# A nanobody against a SUKH superfamily protein: seventeen changes to think through

The target is a SUKH superfamily protein from Idiomarina; the chain shown may be one domain of it.

Target sequence: MTPPDHNTDIVGKFIDVSLYRELAETIPDENLEVIEQIPQKDKEQIVNAYKPYLNGMELSPFAVTLGDNVLFTNSVGTVYYVDFDFGVFDMGRSLDEFVAELKNGL

Starting nanobody: QVQLQESGGGLEQPGGSLRLSCATSGVTGKLIEYGWYRQAPGKQRELVATFSFGGVIDYADFVEGRFTISRDNAKNTVYLQMNGLRPEDTAVYYCHAERFDLRTLDPLDYWGQGTQVTVSS

Folding the sequences together gives this model.
């Protein structure tokens, strides 16, 4: 049996902003809760709506945080955080690394 | 319901100062743009200052460095500090906000009722 290829059940986990330098320097020091995973059927329309804000990057959304901010990945799996107040942040993590950090914060 | 409430307008002398406030309430989700517009008698409403995506601030050319937009996220309030007031700044000043609704993917616009600024000639 192969491992699940979408072991990303992260709803209810909190992003520790202090692990991500650009976020910690810019975003107020508070825990961000992941409140929703974005299903495949919704990704294209979300990308189209966000396109003006993505600085020309080809990104795919996968989750929403409290405050309706959105997490994206690029084609090689790098995680980005998009915040309407503060802009677009490269989190410097692959999706697997990011998910591991969320789960280890339990 | 999103509501915008302006305050801080009034009568001032040329060269004087006023601070306008715009308190927001009823917001569920993210406001993606805050701004101030003004409308003088017989003129069309015009942009004064905005915050936009990523915290970008824009001012109309007539501001000439005299006004400063700022915000206090803890109070859900946007400010317009107005210095060096001139008679031509006399207008009703409106707070504007745009909300992006992730569920509907449509932006929604909200306007306050306006606050009068009068600068004596």

Every structure and every outcome below is computed, a model's prediction of binding rather than a measurement. Residues are numbered sequentially along each chain, not by an antibody scheme.

## 1. S52->A + L105->M

What happens when the nanobody's S52, in the second CDR loop, loses its hydroxyl, and L105, in the third, becomes the more flexible but still apolar methionine? The template here is the starting nanobody, whose modelled placement on the target is too uncertain to say what either residue touches.

The double mutant is a poorer predicted binder, so the template stays. Its own placement is just as unsettled, so no contact explains the drop, and the two changes cannot be told apart.

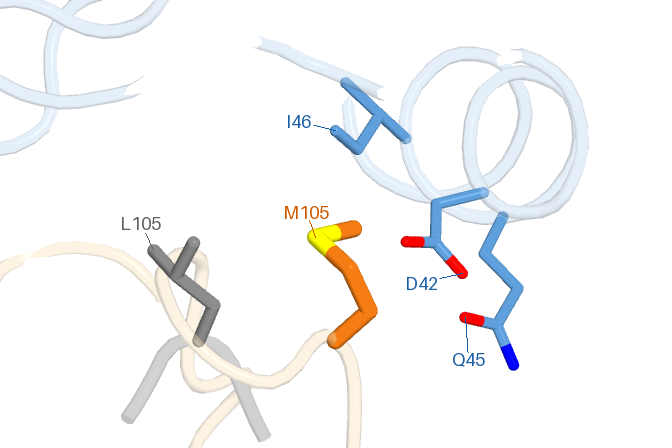
Close-up of L105->M with the old binder laid onto the new pose: old side chain gray, new one orange, and target residues D42, Q45 and I46 blue. Throughout, dashed lines are the polar contacts of just the one model drawn; a bond that most other predictions lack is treated as absent in the text.

## 2. G54->Y

G54 sits in the second CDR loop and has no side chain; its contacts in the template cannot be read reliably. Does a large aromatic ring here give the nanobody something useful to hold with?

Predicted affinity is lower, and the template is kept. The mutant's placement is uncertain too, so whatever the ring touches is unknown. One possible reason is simply size: tyrosine puts bulk where there was none.

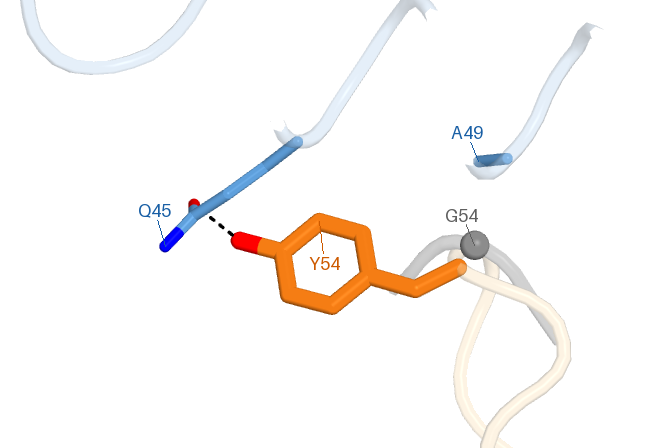
Close-up of G54->Y with the old binder laid onto the new pose: old residue gray, new side chain orange, and target residues Q45 and A49 blue.

## 3. I32->M + G54->K

Now two loops change together. I32, in the first CDR loop, becomes methionine, another apolar side chain, while G54 in the second gains a long, positively charged one. Neither old residue has a dependable contact in the template. Is the pair an improvement?

Predicted binding is reduced, and the template does not change. With no trustworthy contacts before or after, the loss cannot be assigned to either change. Lysine does add bulk at G54, which may be part of the cost.

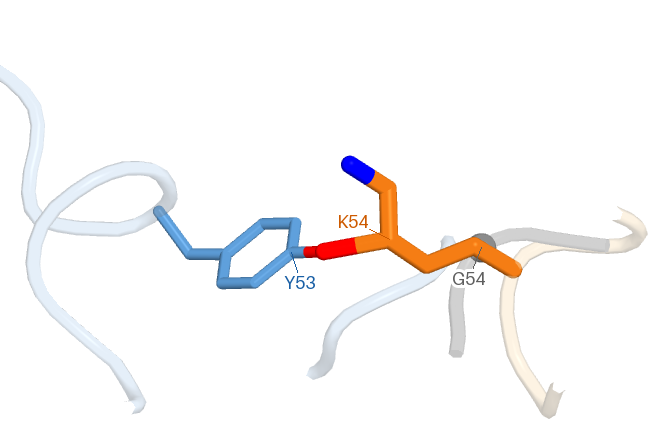
Close-up of G54->K with the old binder laid onto the new pose: old residue gray, new side chain orange, and target residue Y53 blue.

## 4. G55->P + R103->G

G55, in the second CDR loop, becomes the rigid proline; R103, in the third, loses its whole charged side chain. The template's pose is still too vague to show what they touch. How does the nanobody fare with one loop stiffened and the other stripped of a charge?

The modelled interface deteriorates, and the template carries on unchanged. The target chain is rich in acidic residues, so losing a positive charge may hurt, but the proline came along with it and no clear contact settles the matter.

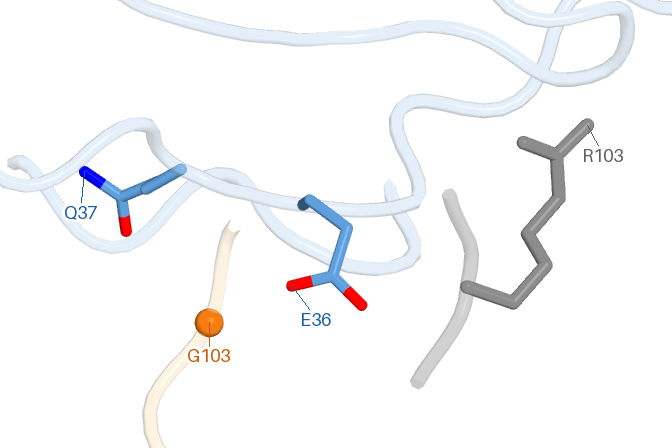
Close-up of R103->G with the old binder laid onto the new pose: old side chain gray, new residue orange, and target residues E36 and Q37 blue.

## 5. R103->S

What if R103 changes alone, to a small, polar, uncharged serine? As before, the template offers no reliable contact for this arginine.

This mutant is also a poorer predicted binder, and the template stays. Serine's contacts are equally unclear. The likeliest reading is that the positive charge matters at this position, though the model shows no partner for it here.

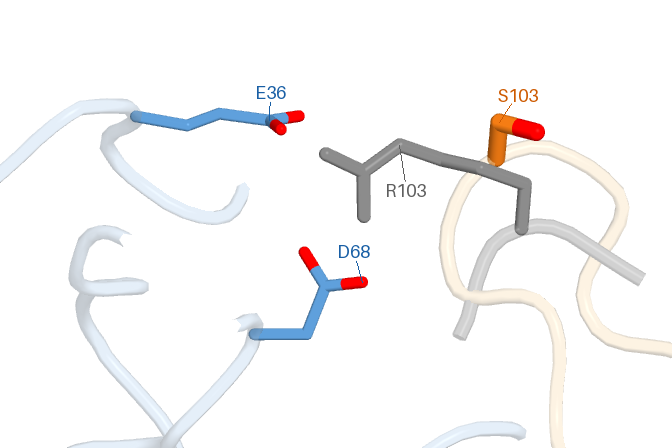
Close-up of R103->S: old side chain gray, new one orange, and target residues E36 and D68 blue.

## 6. I32->D + G55->N

Here the nanobody's apolar I32 becomes a negatively charged aspartate, and G55 gains a polar asparagine side chain. Neither residue has a contact in the template that can be trusted. Would this target welcome a more polar binder?

Predicted affinity is lower, and the template remains. No clear contacts appear in the mutant. An acidic side chain may suit an acid-rich target badly, but asparagine could equally be responsible.

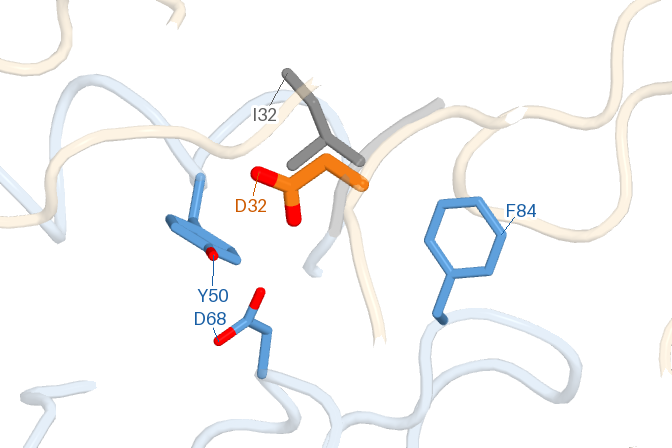
Close-up of I32->D with the old binder laid onto the new pose: old side chain gray, new one orange, and target residues Y50, D68 and F84 blue.

## 7. G29->A

G29 lies in the first CDR loop, with no contact that can be read in the template. Alanine adds a single methyl group. Can so small a change matter?

In the model it does: predicted binding is reduced, and the template is retained. Alanine's surroundings are no better defined than glycine's were. Even a little extra size may be unwelcome here, but that is a guess from chemistry, not something the contacts show.

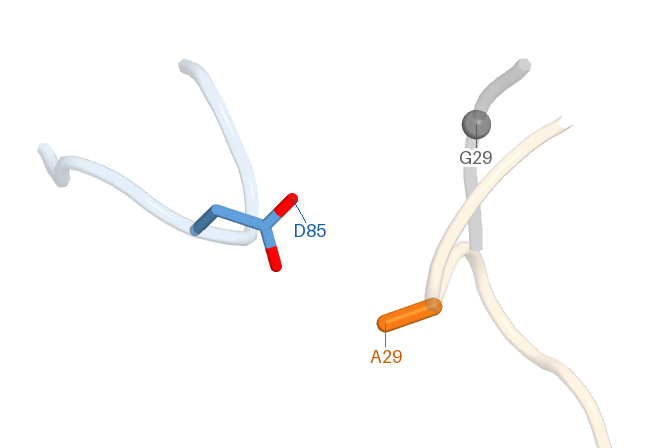
Close-up of G29->A with the old binder laid onto the new pose: old residue gray, new side chain orange, and target residue D85 blue.

## 8. L31->F

L31, also in the first CDR loop, is apolar, and its contacts in the template are undefined. What does exchanging it for a larger, aromatic phenylalanine do?

The mutant is a better predicted binder and becomes the new template. The complex is now defined well enough for contacts to be read, yet F31 itself makes no lasting one with the target. The contacts therefore do not explain the gain.

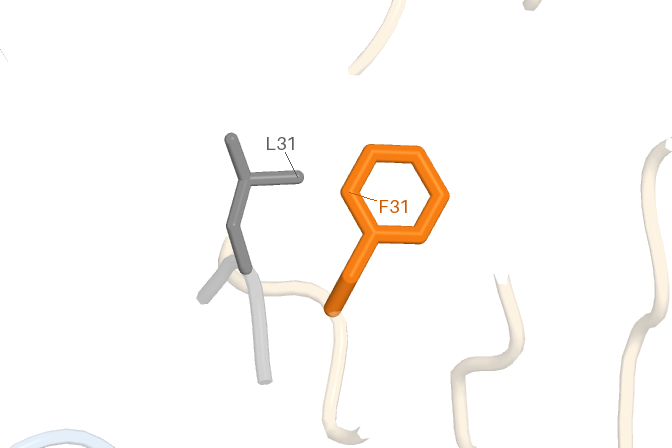
Close-up of L31->F: old side chain gray and new one orange, with no target residue close enough to be drawn.

## 9. I32->M

In the new template, the nanobody's I32 rests against target residues Y53 and F84, both aromatic. How does methionine, longer and still apolar, compare in its place?

Predicted affinity is higher, and M32 is carried forward. It keeps Y53 and F84 and adds target Y50. The nanobody's R103 also comes to lie against target E36. A longer apolar side chain probably reaches more of this aromatic surface.

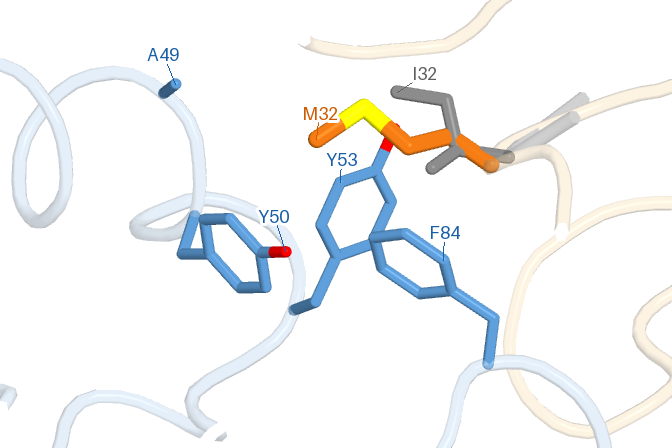
Close-up of I32->M: old side chain gray, new one orange, and target residues A49, Y50, Y53 and F84 blue.

## 10. R103->P

R103 now has visible work: it lies against target E36 and forms salt bridges with target E36 and D68. What is left if it becomes proline, which has no charge?

Very little: predicted affinity is far lower, and the template keeps its arginine. The mutant no longer has a trustworthy placement on the target. Losing the positive charge that paired with two acidic residues is a likely reason.

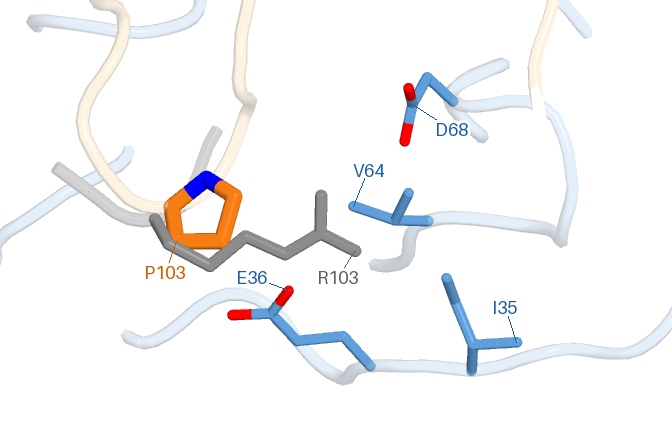
Close-up of R103->P: old side chain gray, new one orange, and target residues I35, E36, V64 and D68 blue.

## 11. K30->R + L105->H

K30, in the first CDR loop, hydrogen-bonds to target N69, forms salt bridges with target D83 and D85, and lies against F84 and D85. L105, in the third loop, packs against target D42, Q45 and I46. Arginine would keep the first charge; histidine would replace an apolar side chain with a more polar one. Is that a fair trade?

The mutant is a much poorer predicted binder, so the template is unchanged. A reliable pose is lost, and all these contacts with it. Since arginine preserves the charge, the loss of apolar character at L105 is a plausible culprit, but the pair does not prove it.

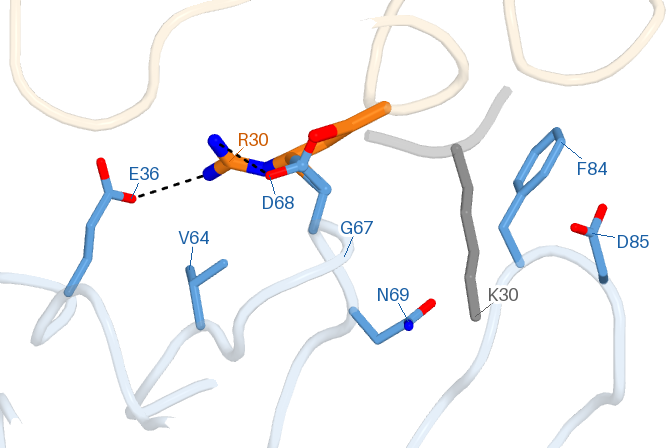
Close-up of K30->R: old side chain gray, new one orange, and target residues E36, V64, G67, D68, N69, F84 and D85 blue.

## 12. S52->G + P107->E

S52 makes only slight contact with target F84, and P107, late in the third CDR loop, has no lasting contact. One change removes a side chain; the other introduces a negative charge. Does either matter at such quiet positions?

Together they do: predicted binding is improved, and both changes enter the template. G52 still grazes target F84, while E107 just reaches target A49. Such slight contacts do not account for the gain, nor show which change brings it.

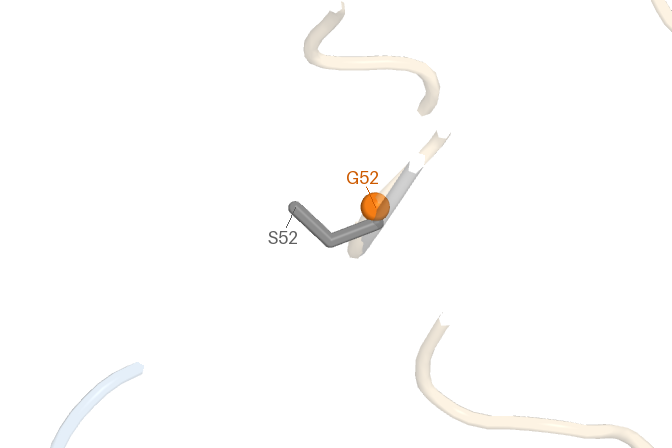
Close-up of S52->G: old side chain gray and new residue orange, with no target residue close enough to be drawn.

## 13. G54->L

In the template, G54 forms a backbone-to-backbone hydrogen bond with target F84. Leucine would offer an apolar side chain to a partly aromatic surface. Does the extra grease pay?

The modelled interface deteriorates, and G54 stays. L54 does pack against target Y53 and G87, but the hydrogen bond to F84 is gone. K30 also loses its hydrogen bond to target N69, its salt bridge with D83 and its packing against D85. The added bulk probably costs more than its new contacts return.

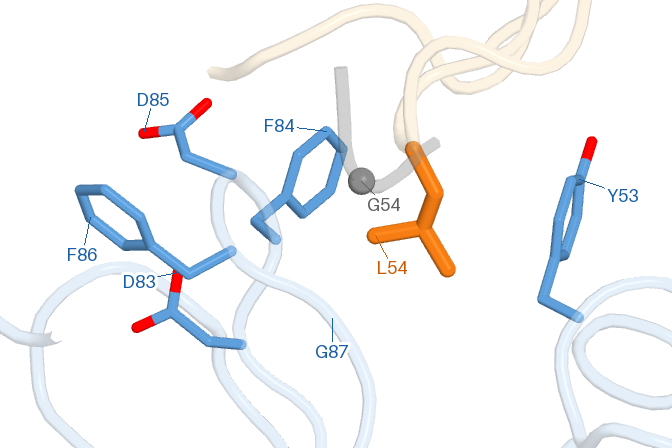
Close-up of G54->L: old residue gray, new side chain orange, and target residues Y53, D83, F84, D85, F86 and G87 blue.

## 14. Y34->I + D101->S

Neither Y34, in the first CDR loop, nor D101, in the third, has a lasting contact with the target. One gives up an aromatic ring, the other a negative charge. Can residues that touch nothing shift the prediction?

They can: this is a better predicted binder and the new template. I34 and S101 touch nothing lasting either. Elsewhere, G55 gains a backbone-to-backbone hydrogen bond with target D85, while K30 loses its salt bridge with D85, L102 its packing on Y50 and R103 its packing on E36. This mixed exchange does not explain the improvement.

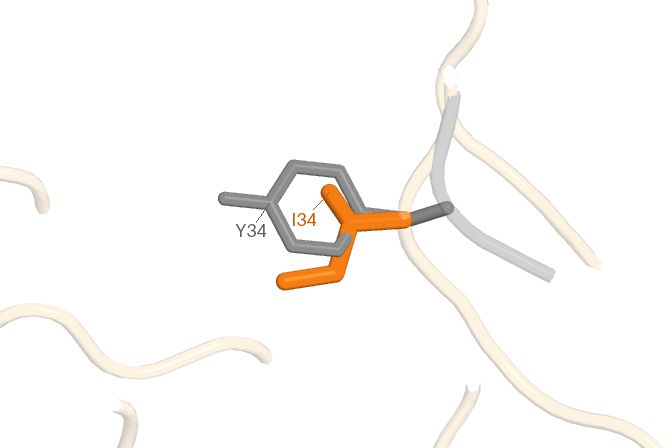
Close-up of Y34->I: old side chain gray and new one orange, with no target residue close enough to be drawn.

## 15. K30->M + R99->K

K30 now hydrogen-bonds to target N69, pairs with D83 in a salt bridge and packs against D83 and D85. R99, in the third CDR loop, only brushes target D68. What follows when the first loses its charge and the second keeps one on a different side chain?

Predicted affinity is much lower, and the template stands. M30 packs against target F84 and D85, and K99 gains a salt bridge with D68. The K30 charge beside D83 is gone, however, and that is the likely cost, although the changes were not tested apart.

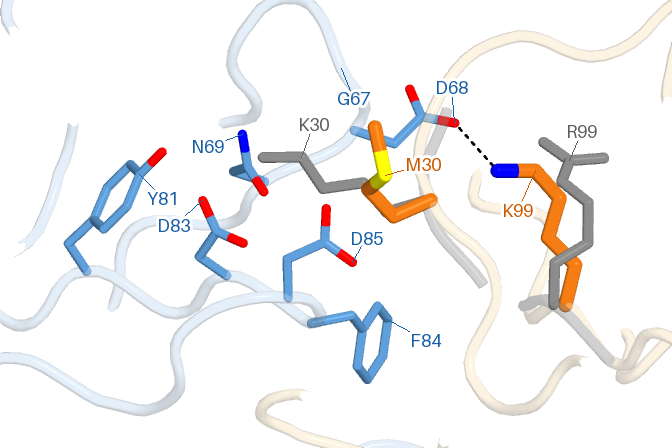
Close-up of K30->M and R99->K: old side chains gray, new ones orange, and target residues G67, D68, N69, Y81, D83, F84 and D85 blue.

## 16. L102->F

L102, in the third CDR loop, packs against target I46, V64, D68 and V70, a mostly apolar group. Would a larger aromatic side chain hold it better?

Predicted binding is essentially unchanged, and the template keeps leucine. F102 holds all four contacts and adds target Y50. Both side chains are apolar, which may be what this site mainly asks for; the extra contact brings no visible benefit.

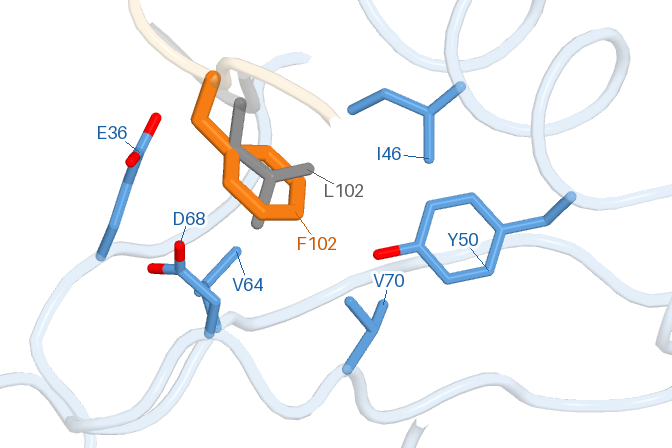
Close-up of L102->F: old side chain gray, new one orange, and target residues E36, I46, Y50, V64, D68 and V70 blue.

## 17. G29->S

G29 lightly touches target G67 and D68. Serine is small and polar. Can the first CDR loop accommodate it?

Not in the model: the mutant is a far poorer predicted binder, and G29 remains. S29 grazes target F84 instead, and K30 loses its hydrogen bond to N69 and its packing against D85. Even a small side chain may disturb how this loop presents its neighbor.

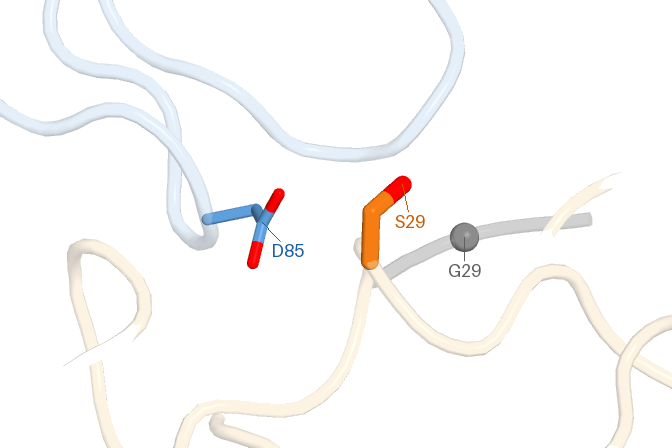
Close-up of G29->S with the old binder laid onto the new pose: old residue gray, new side chain orange, and target residue D85 blue.

## The best design

The best predicted binder is the mutant from trial 14. It carries L31->F, I32->M, S52->G, P107->E, Y34->I and D101->S, and its predicted affinity is far higher than the starting nanobody's. Confidence in its modelled interface is moderate.

Final nanobody: QVQLQESGGGLEQPGGSLRLSCATSGVTGKFMEIGWYRQAPGKQRELVATFGFGGVIDYADFVEGRFTISRDNAKNTVYLQMNGLRPEDTAVYYCHAERFSLRTLDELDYWGQGTQVTVSS

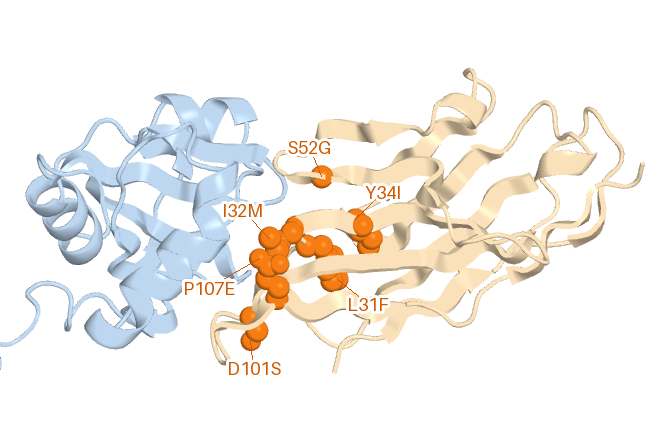
The whole final complex, with the target pale blue, the binder pale orange, and the side chains that differ from the start shown as orange spheres.

## What this target wants from a binder

The predictions favor a binder that covers an apolar, partly aromatic surface while placing positive charge beside its acidic residues. In the final model, the nanobody's F53 packs against target Y53, V82, F84, G87 and V88, and F100 against I46, A49 and Y50. Neither was varied, so their importance is inferred from contacts alone.

Position 32 favors a long apolar side chain: methionine gains when tested alone, and the aspartate mutant loses, though with a partner change. Position 102 accepts leucine or phenylalanine equally. Leucine is the safest choice at 105, where it packs against target D42, Q45 and I46; methionine and histidine both appear in losing pairs, so neither is condemned on its own.

For charge, the predictions favor keeping K30, near target N69, D83 and D85. Its arginine and methionine versions both fall far, but each had a companion change. R103 has firmer support: serine and proline each lose alone, and glycine loses in a pair. Its salt bridges with E36 and D68 appear in an earlier template but are not among the final model's main contacts. R71, in the framework, pairs with target D85 and was never varied.

Glycines deserve respect. At 54, tyrosine and leucine lose alone and lysine loses in a pair; at 29, both alanine and serine lose alone. G55 is best left as it is, though its proline and asparagine versions were tested only in pairs. In the final model, G54 and G55 make backbone hydrogen bonds with target F84 and D85.

So the predictions advise against adding bulk at G29 or G54, removing the positive charge at R103, or trading away apolar character where the loops meet the target's apolar surface. They also leave a caution: L31->F improves the prediction without touching the target, so a contact map alone does not reveal every position that matters.